Designing a nanobody against a DUF4926 domain-containing protein from Eubacteriales

Target: MYYKQVMLYAVRTPCGEDVIEGEFVGVRTKSGNEYYGILYDVGSEELKVVVVTDSDKEVSIKYSDIESLSPESKDF

Starting nanobody (both chains numbered sequentially): QVQLVETGGGLVQAGGSLRLSCATSGFKVKYLNMGWYRQAPGKERELVASITLRGITDYADSVKGRFTISRDNAKNTISLEMNSLKPDDTAVYYCNILSRRYDYGDNWGQGTQVTVSS

In silico complex, binder last:
Amino acid sequence: MYYKQVMLYAVRTPCGEDVIEGEFVGVRTKSGNEYYGILYDVGSEELKVVVVTDSDKEVSIKYSDIESLSPESKDF
Amino acid sequence: QVQLVETGGGLVQAGGSLRLSCATSGFKVKYLNMGWYRQAPGKERELVASITLRGITDYADSVKGRFTISRDNAKNTISLEMNSLKPDDTAVYYCNILSRRYDYGDNWGQGTQVTVSS
């Protein structure tokens, strides 16, 4: 076994929790929409969530529109 | 439900090569970080290769330069090309989602046996 430094793309929530790409998230928007899916393509001003109900649906969400984002457990 | 099926193992002489394949269903490998693991009898399962959803690969030092992980998003598969095999590579090999959250459950397949004879 060997320990190694890795660099990962993540979003840091206001509560200080880091959520990395490929993890499941719940996102509530300020407009009242709710998304549950896989955190994907974390950018500087927005991120994407792949909605679990159909893995073909990607939703782009600007950070300014996020009311809350939290990591979720998912039994695949 | 998620299913992971490993194939391609077998008996090979030291210095030989094998290519392992991981067929997945219930999720798309495009959106997930994936890994190949191995477990020898009496030892803990260890991560030997990983590939992020962005295509960044990483390897345990014991296999670096000899193993290559790859992903085929169209076939929804992950592969491990193993070259210059050593007796110490003898193990059951498994693929799985690479996650910090242990509550992804034990989605482990049955694995595929790799046996390297001297």

All structures and outcomes here are model-based predictions, untested by experiment.

1. Q: Suppose the binder's Tyr31, in CDR1, changes to Trp. Is that a predicted upgrade for binding? A: No, a downgrade. Tyr31 rests against the target's Ile38, Tyr40, Val50 and Glu58, also hydrogen-bonding to Glu58. The mutant has no reliable pose; Trp may be too bulky here.

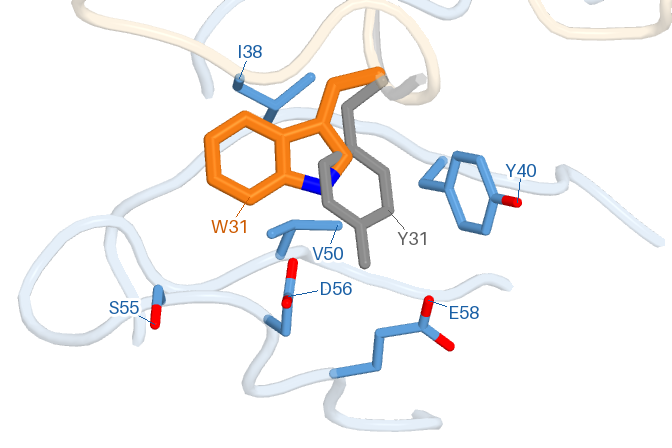
Tyr31 to Trp, with the old side chain gray, the new orange, and target residues including Ile38, Tyr40 and Val50 blue. The close-ups each come from a single predicted structure, whose polar contacts are dashed; the text counts only contacts that most of the models share.

2. Q: How should Tyr31 to Gly with Tyr104 to Asn, in CDR3, rank against the parent sequence in predicted binding? A: Far below it. Tyr31's ring goes, as does Tyr104's, which lay against the target's Phe24 and Phe76. No dependable pose emerges, and either loss could be responsible.

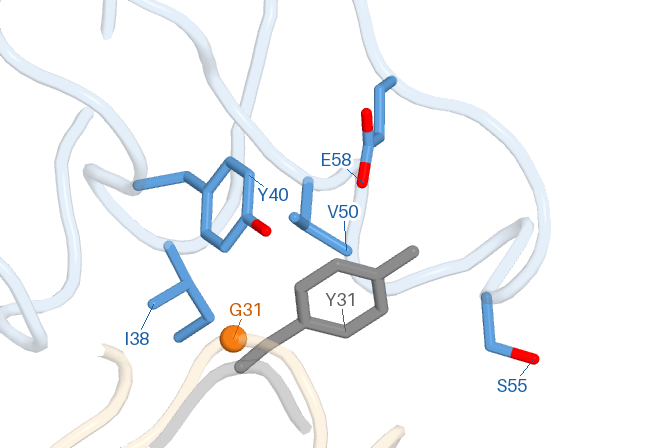
Tyr31 to Gly, near target Ile38, Tyr40 and Val50.

3. Q: What verdict would you give Phe27 to Ile, in CDR1? A: Neutral; predicted binding is about flat. Phe27 has no lasting contact, whereas Ile reaches the target's Ile38 and Val52. However, binder Leu32 leaves Ile38, and binder Arg100 loses its bonds to Asp18 and Glu23, perhaps cancelling the gain.

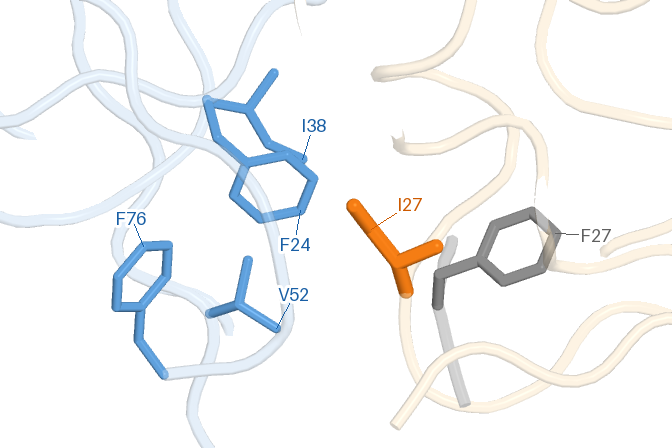
Phe27 to Ile, near target Ile38 and Val52.

4. Q: Would Leu32 to Pro, in CDR1, be a predicted upgrade? A: No, a large downgrade. Leu32 touches the target's Ile38 and Phe76, and the mutant cannot be placed confidently. Proline shortens the hydrophobic reach and may distort the loop.

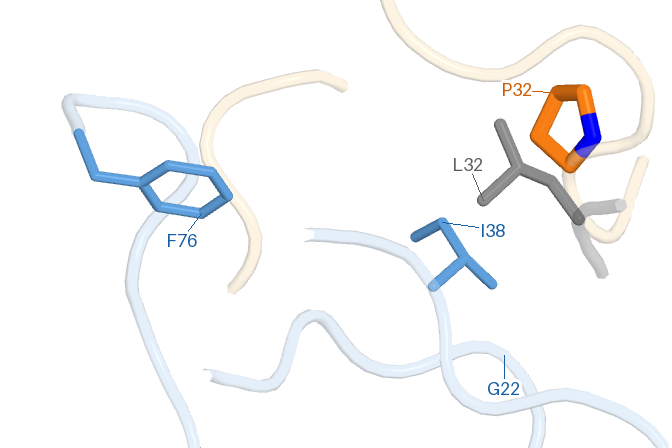
Leu32 to Pro, near target Ile38 and Phe76.

5. Q: Where should Arg101 to Tyr, in CDR3, rank in predicted binding? A: Above the parent sequence, which it replaces. Arg101 forms salt bridges with the target's Glu17 and Glu23. Tyr hydrogen-bonds to Glu17 and keeps the packing against Glu23 and Pro71. Binder Ser99 and Arg100's backbone gain hydrogen bonds to Glu23, though Arg100's salt bridge goes. A polar-tipped ring seems to suit this acidic patch better than a flexible charge.

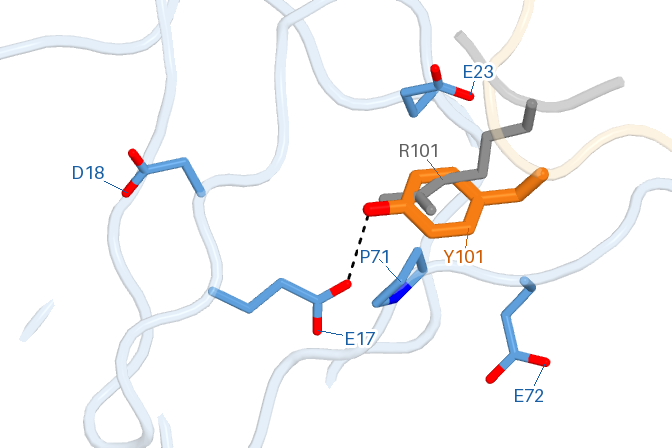
Arg101 to Tyr, near target Glu17, Glu23 and Pro71.

6. Q: What is the verdict on Leu53 to His, in CDR2? A: Unfavourable; predicted binding goes down. His keeps Leu's packing against the target's Glu21 and Tyr40, adding hydrogen bonds to Glu21 and the Tyr40 backbone. Binder Tyr101 loses its bond to Glu17 but gains another to Asp18. These contacts do not readily explain the decline.

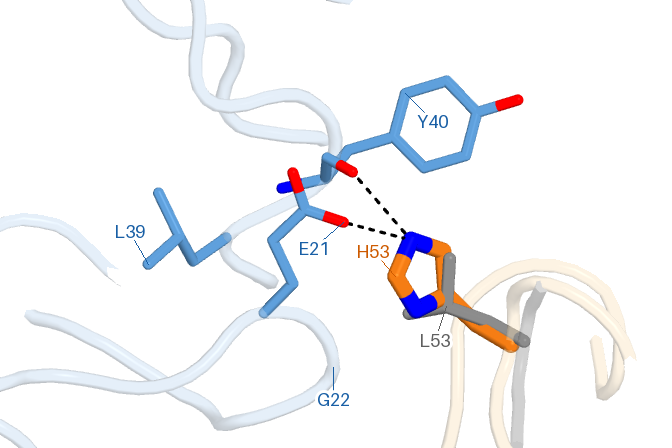
Leu53 to His, near target Glu21 and Tyr40.

7. Q: Suppose Tyr31 to Asn comes with Tyr59 to Trp, in CDR2. Is an upgrade predicted? A: No, a large downgrade. Asn31 retains the target's Val50 and bonds to the Ser55 backbone, but gives up Ile38, Tyr40 and Glu58. Tyr59 only grazes target Met1, and Trp makes no stable contact. The missing ring at 31 is the likelier cause, though it is not isolated.

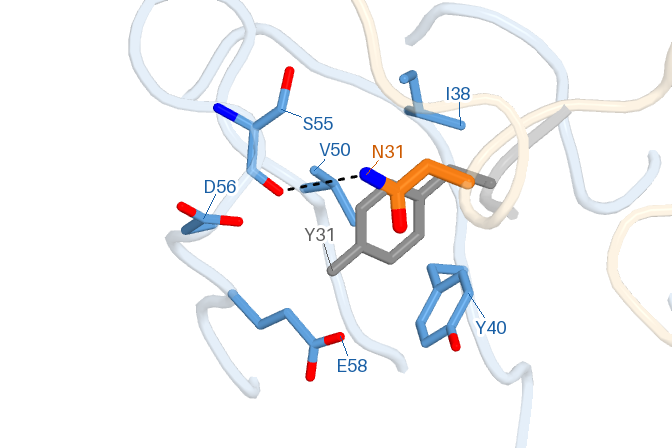
Tyr31 to Asn, near target Ile38, Tyr40, Val50 and Ser55.

8. Q: How should Arg54 to Gly with Tyr59 to Phe, both in CDR2, rank in predicted binding? A: Far below the parent sequence. Arg54 leans on the target's Tyr9 and forms a salt bridge with Glu21. Neither replacement holds a contact. Since Tyr59 offers so little, losing arginine probably matters more.

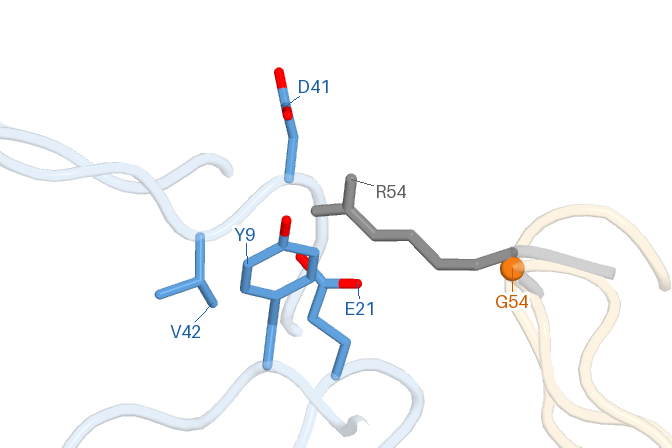
Arg54 to Gly, near target Tyr9 and Glu21.

9. Q: What verdict fits Phe27 to Trp with Tyr31 to Phe? A: Favourable; predicted binding goes up, and both mutations are kept. Position 27 trades the target's Phe76, which it touches in the parent sequence, for packing and a hydrogen bond with Asp75. Phe31 loses the Glu58 bond but keeps Ile38, Tyr40 and Val50 and adds Asp56, suggesting that the hydroxyl is dispensable. Binder Ile97 and Tyr102 also reach target Phe24. Neither mutation can be credited alone.

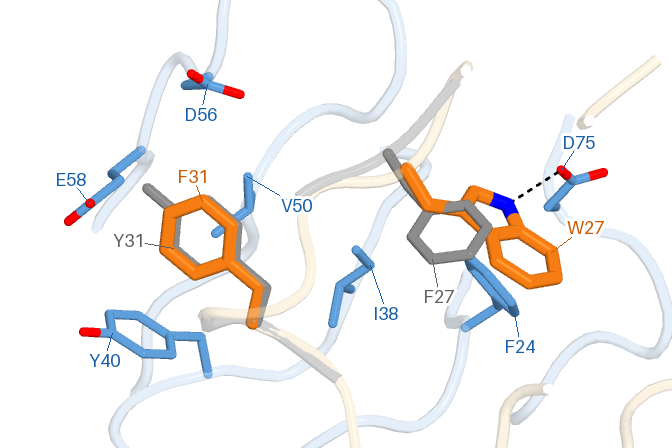
Phe27 to Trp and Tyr31 to Phe, near target Ile38, Tyr40, Val50 and Asp75.

10. Q: Would Leu53 to Asn be a predicted upgrade? A: No, more of a wash, and it is not kept. Asn exchanges packing against the target's Glu21 and Tyr40 for a hydrogen bond to Glu21, apparently an even trade.

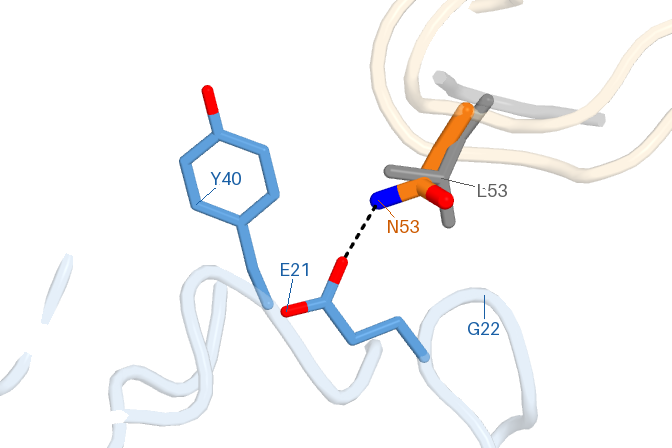
Leu53 to Asn, near target Glu21 and Tyr40.

11. Q: Where should Trp27 to Leu with Leu53 to Asn rank in predicted binding? A: Above the parent sequence, and both are carried forward. Position 27 leaves the target's Asp75 and settles against Phe24 and Val52, while Asn53 again bonds to Glu21. Since Asn53 alone is neutral, the gain points to Leu27, which plausibly suits these hydrophobic neighbours.

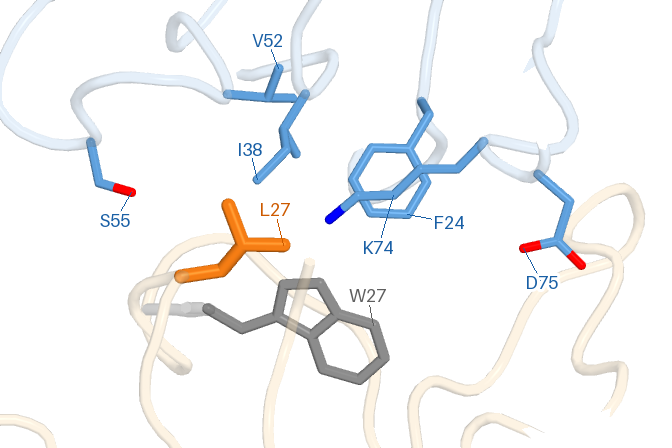
Trp27 to Leu, near target Phe24, Val52 and Asp75.

12. Q: How would you judge Phe31 to Arg with Arg100 to Lys, in CDR3? A: Strongly unfavourable; predicted binding goes down. Arg31 keeps the target's Ile38, Tyr40 and Val50 and adds a salt bridge with Glu58. Lys100 preserves the backbone bond to Glu23 and touches Ile20. Binder Tyr101 loses its Glu17 bond, and Tyr102 leaves Phe24 and Lys74. Charge against a hydrophobic patch may be costly, but the mutations are not separated.

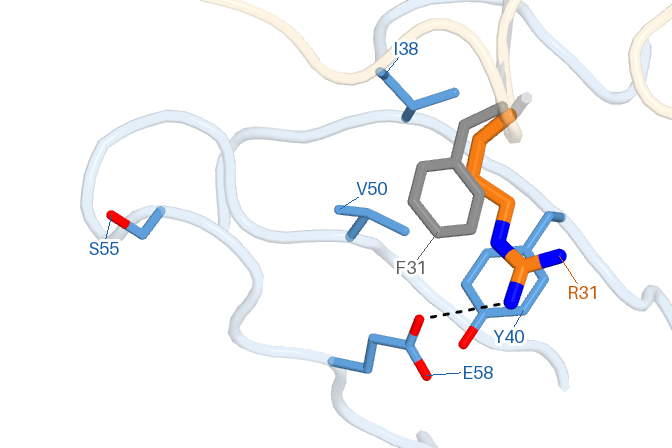
Phe31 to Arg, near target Ile38, Tyr40, Val50 and Glu58.

13. Q: Suppose Phe31 to Tyr accompanies Arg100 to Tyr. Is that a predicted upgrade? A: No, a downgrade. Tyr31 restores the hydrogen bond to the target's Glu58, and Tyr100 adds packing against Leu8 and Ile20. Yet the pose shifts, parting binder Ile97 from Phe24 and breaking binder Tyr101's bond to Glu17, which may outweigh the additions.

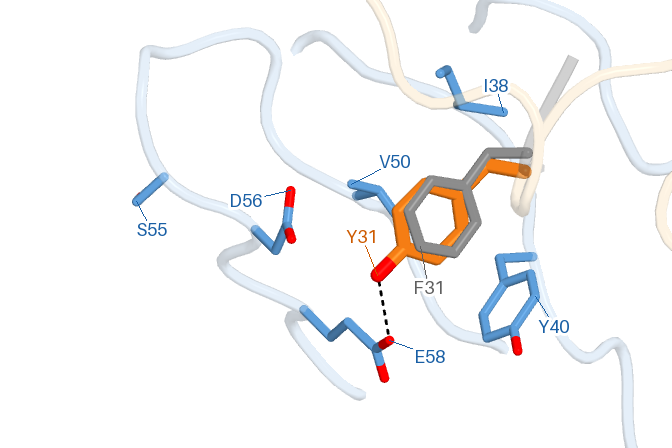
Phe31 to Tyr, near target Ile38, Tyr40, Val50 and Glu58.

14. Q: How should Ile97 to Glu with Tyr101 to Leu, both in CDR3, rank in predicted binding? A: Far below the parent sequence, with no trustworthy pose. Glu puts a charge where Ile meets the target's Phe24, and Leu lacks the hydroxyl that bonds to Glu17. Either could be harmful.

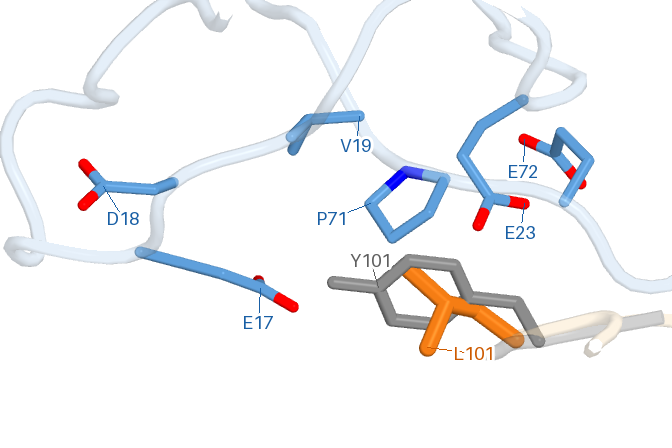
Tyr101 to Leu, laid onto the parent sequence's pose, near target Glu17, Glu23 and Pro71.

15. Q: What is the verdict on Gly26 to Asn, in CDR1, with Ser99 to Arg, in CDR3? A: Strongly unfavourable; predicted binding goes down. Gly26 has no regular contact, and Asn merely brushes the target's Ser55. Arg99 trades serine's hydrogen bond to Glu23 for Phe24 packing and bonds to the Glu72 and Lys74 backbones. Binder Leu27 loses Val52 and Tyr102 loses Phe24, so either larger residue may displace its neighbours.

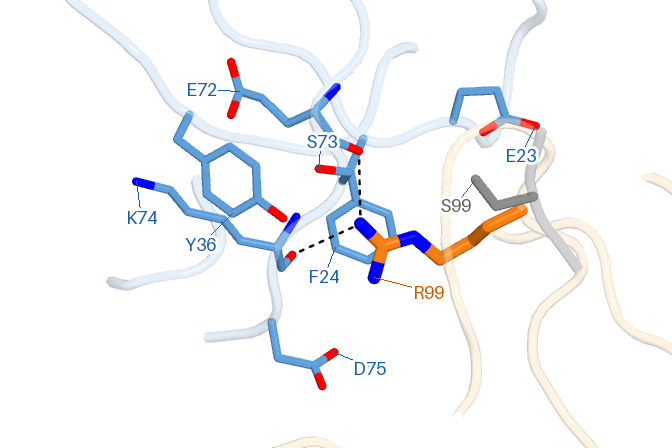
Ser99 to Arg, near target Glu23, Phe24, Glu72 and Lys74.

16. Q: Would Leu32 to Asp with Arg54 to His be a predicted upgrade? A: No, a large downgrade, without a credible pose. Asp brings charge to the contact with the target's Ile38, while the shorter, mostly neutral His is unlikely to preserve the Glu21 salt bridge. The blame cannot be divided.

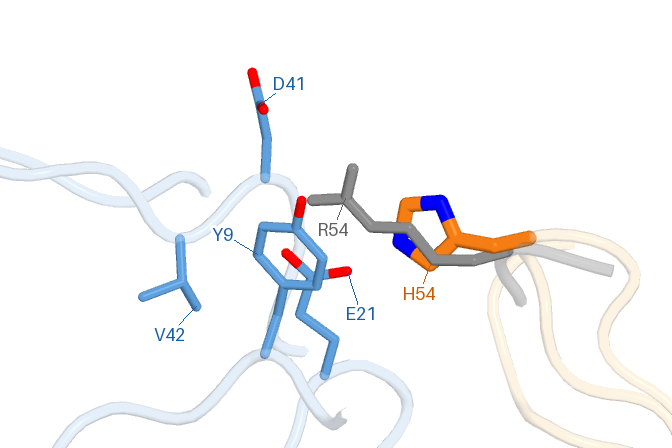
Arg54 to His, laid onto the parent sequence's pose, near target Tyr9 and Glu21.

The best design is mutant 11, which differs from the start by Phe27 to Leu, Tyr31 to Phe, Leu53 to Asn and Arg101 to Tyr. It is predicted to bind far better, with a confidently modelled interface.

Final sequence: QVQLVETGGGLVQAGGSLRLSCATSGLKVKFLNMGWYRQAPGKERELVASITNRGITDYADSVKGRFTISRDNAKNTISLEMNSLKPDDTAVYYCNILSRYYDYGDNWGQGTQVTVSS

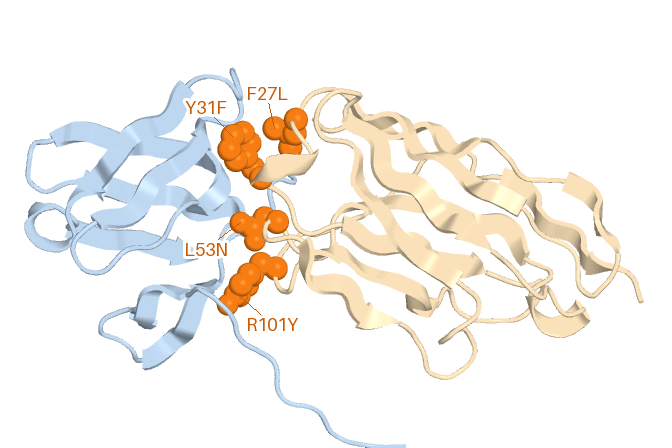
The final complex, with the target pale blue, the binder pale orange, and side chains that differ from the start as orange spheres.

The predictions favor hydrophobic side chains over the target's Phe24, Ile38, Tyr40, Val50 and Val52: Leu at binder position 27, a Phe-sized ring at 31, Leu at 32 and Ile at 97. For the target's acidic residues, they favor Arg54 by Glu21, a small hydrogen-bonding Ser99 by Glu23, and Tyr101 reaching Glu17 while covering Pro71. Position 53 accepts Leu or Asn. The binder's Lys28 and Asp58 also form salt bridges with target Asp56 and Lys4, but are never varied.

The predictions disfavor Trp at 31, Pro at 32 and His at 53. Paired mutations also caution, less directly, against small residues at 31, charges at 31, 32 or 97, and replacing Arg54 or Ser99. An added hydrogen bond or salt bridge does not by itself ensure better predicted binding.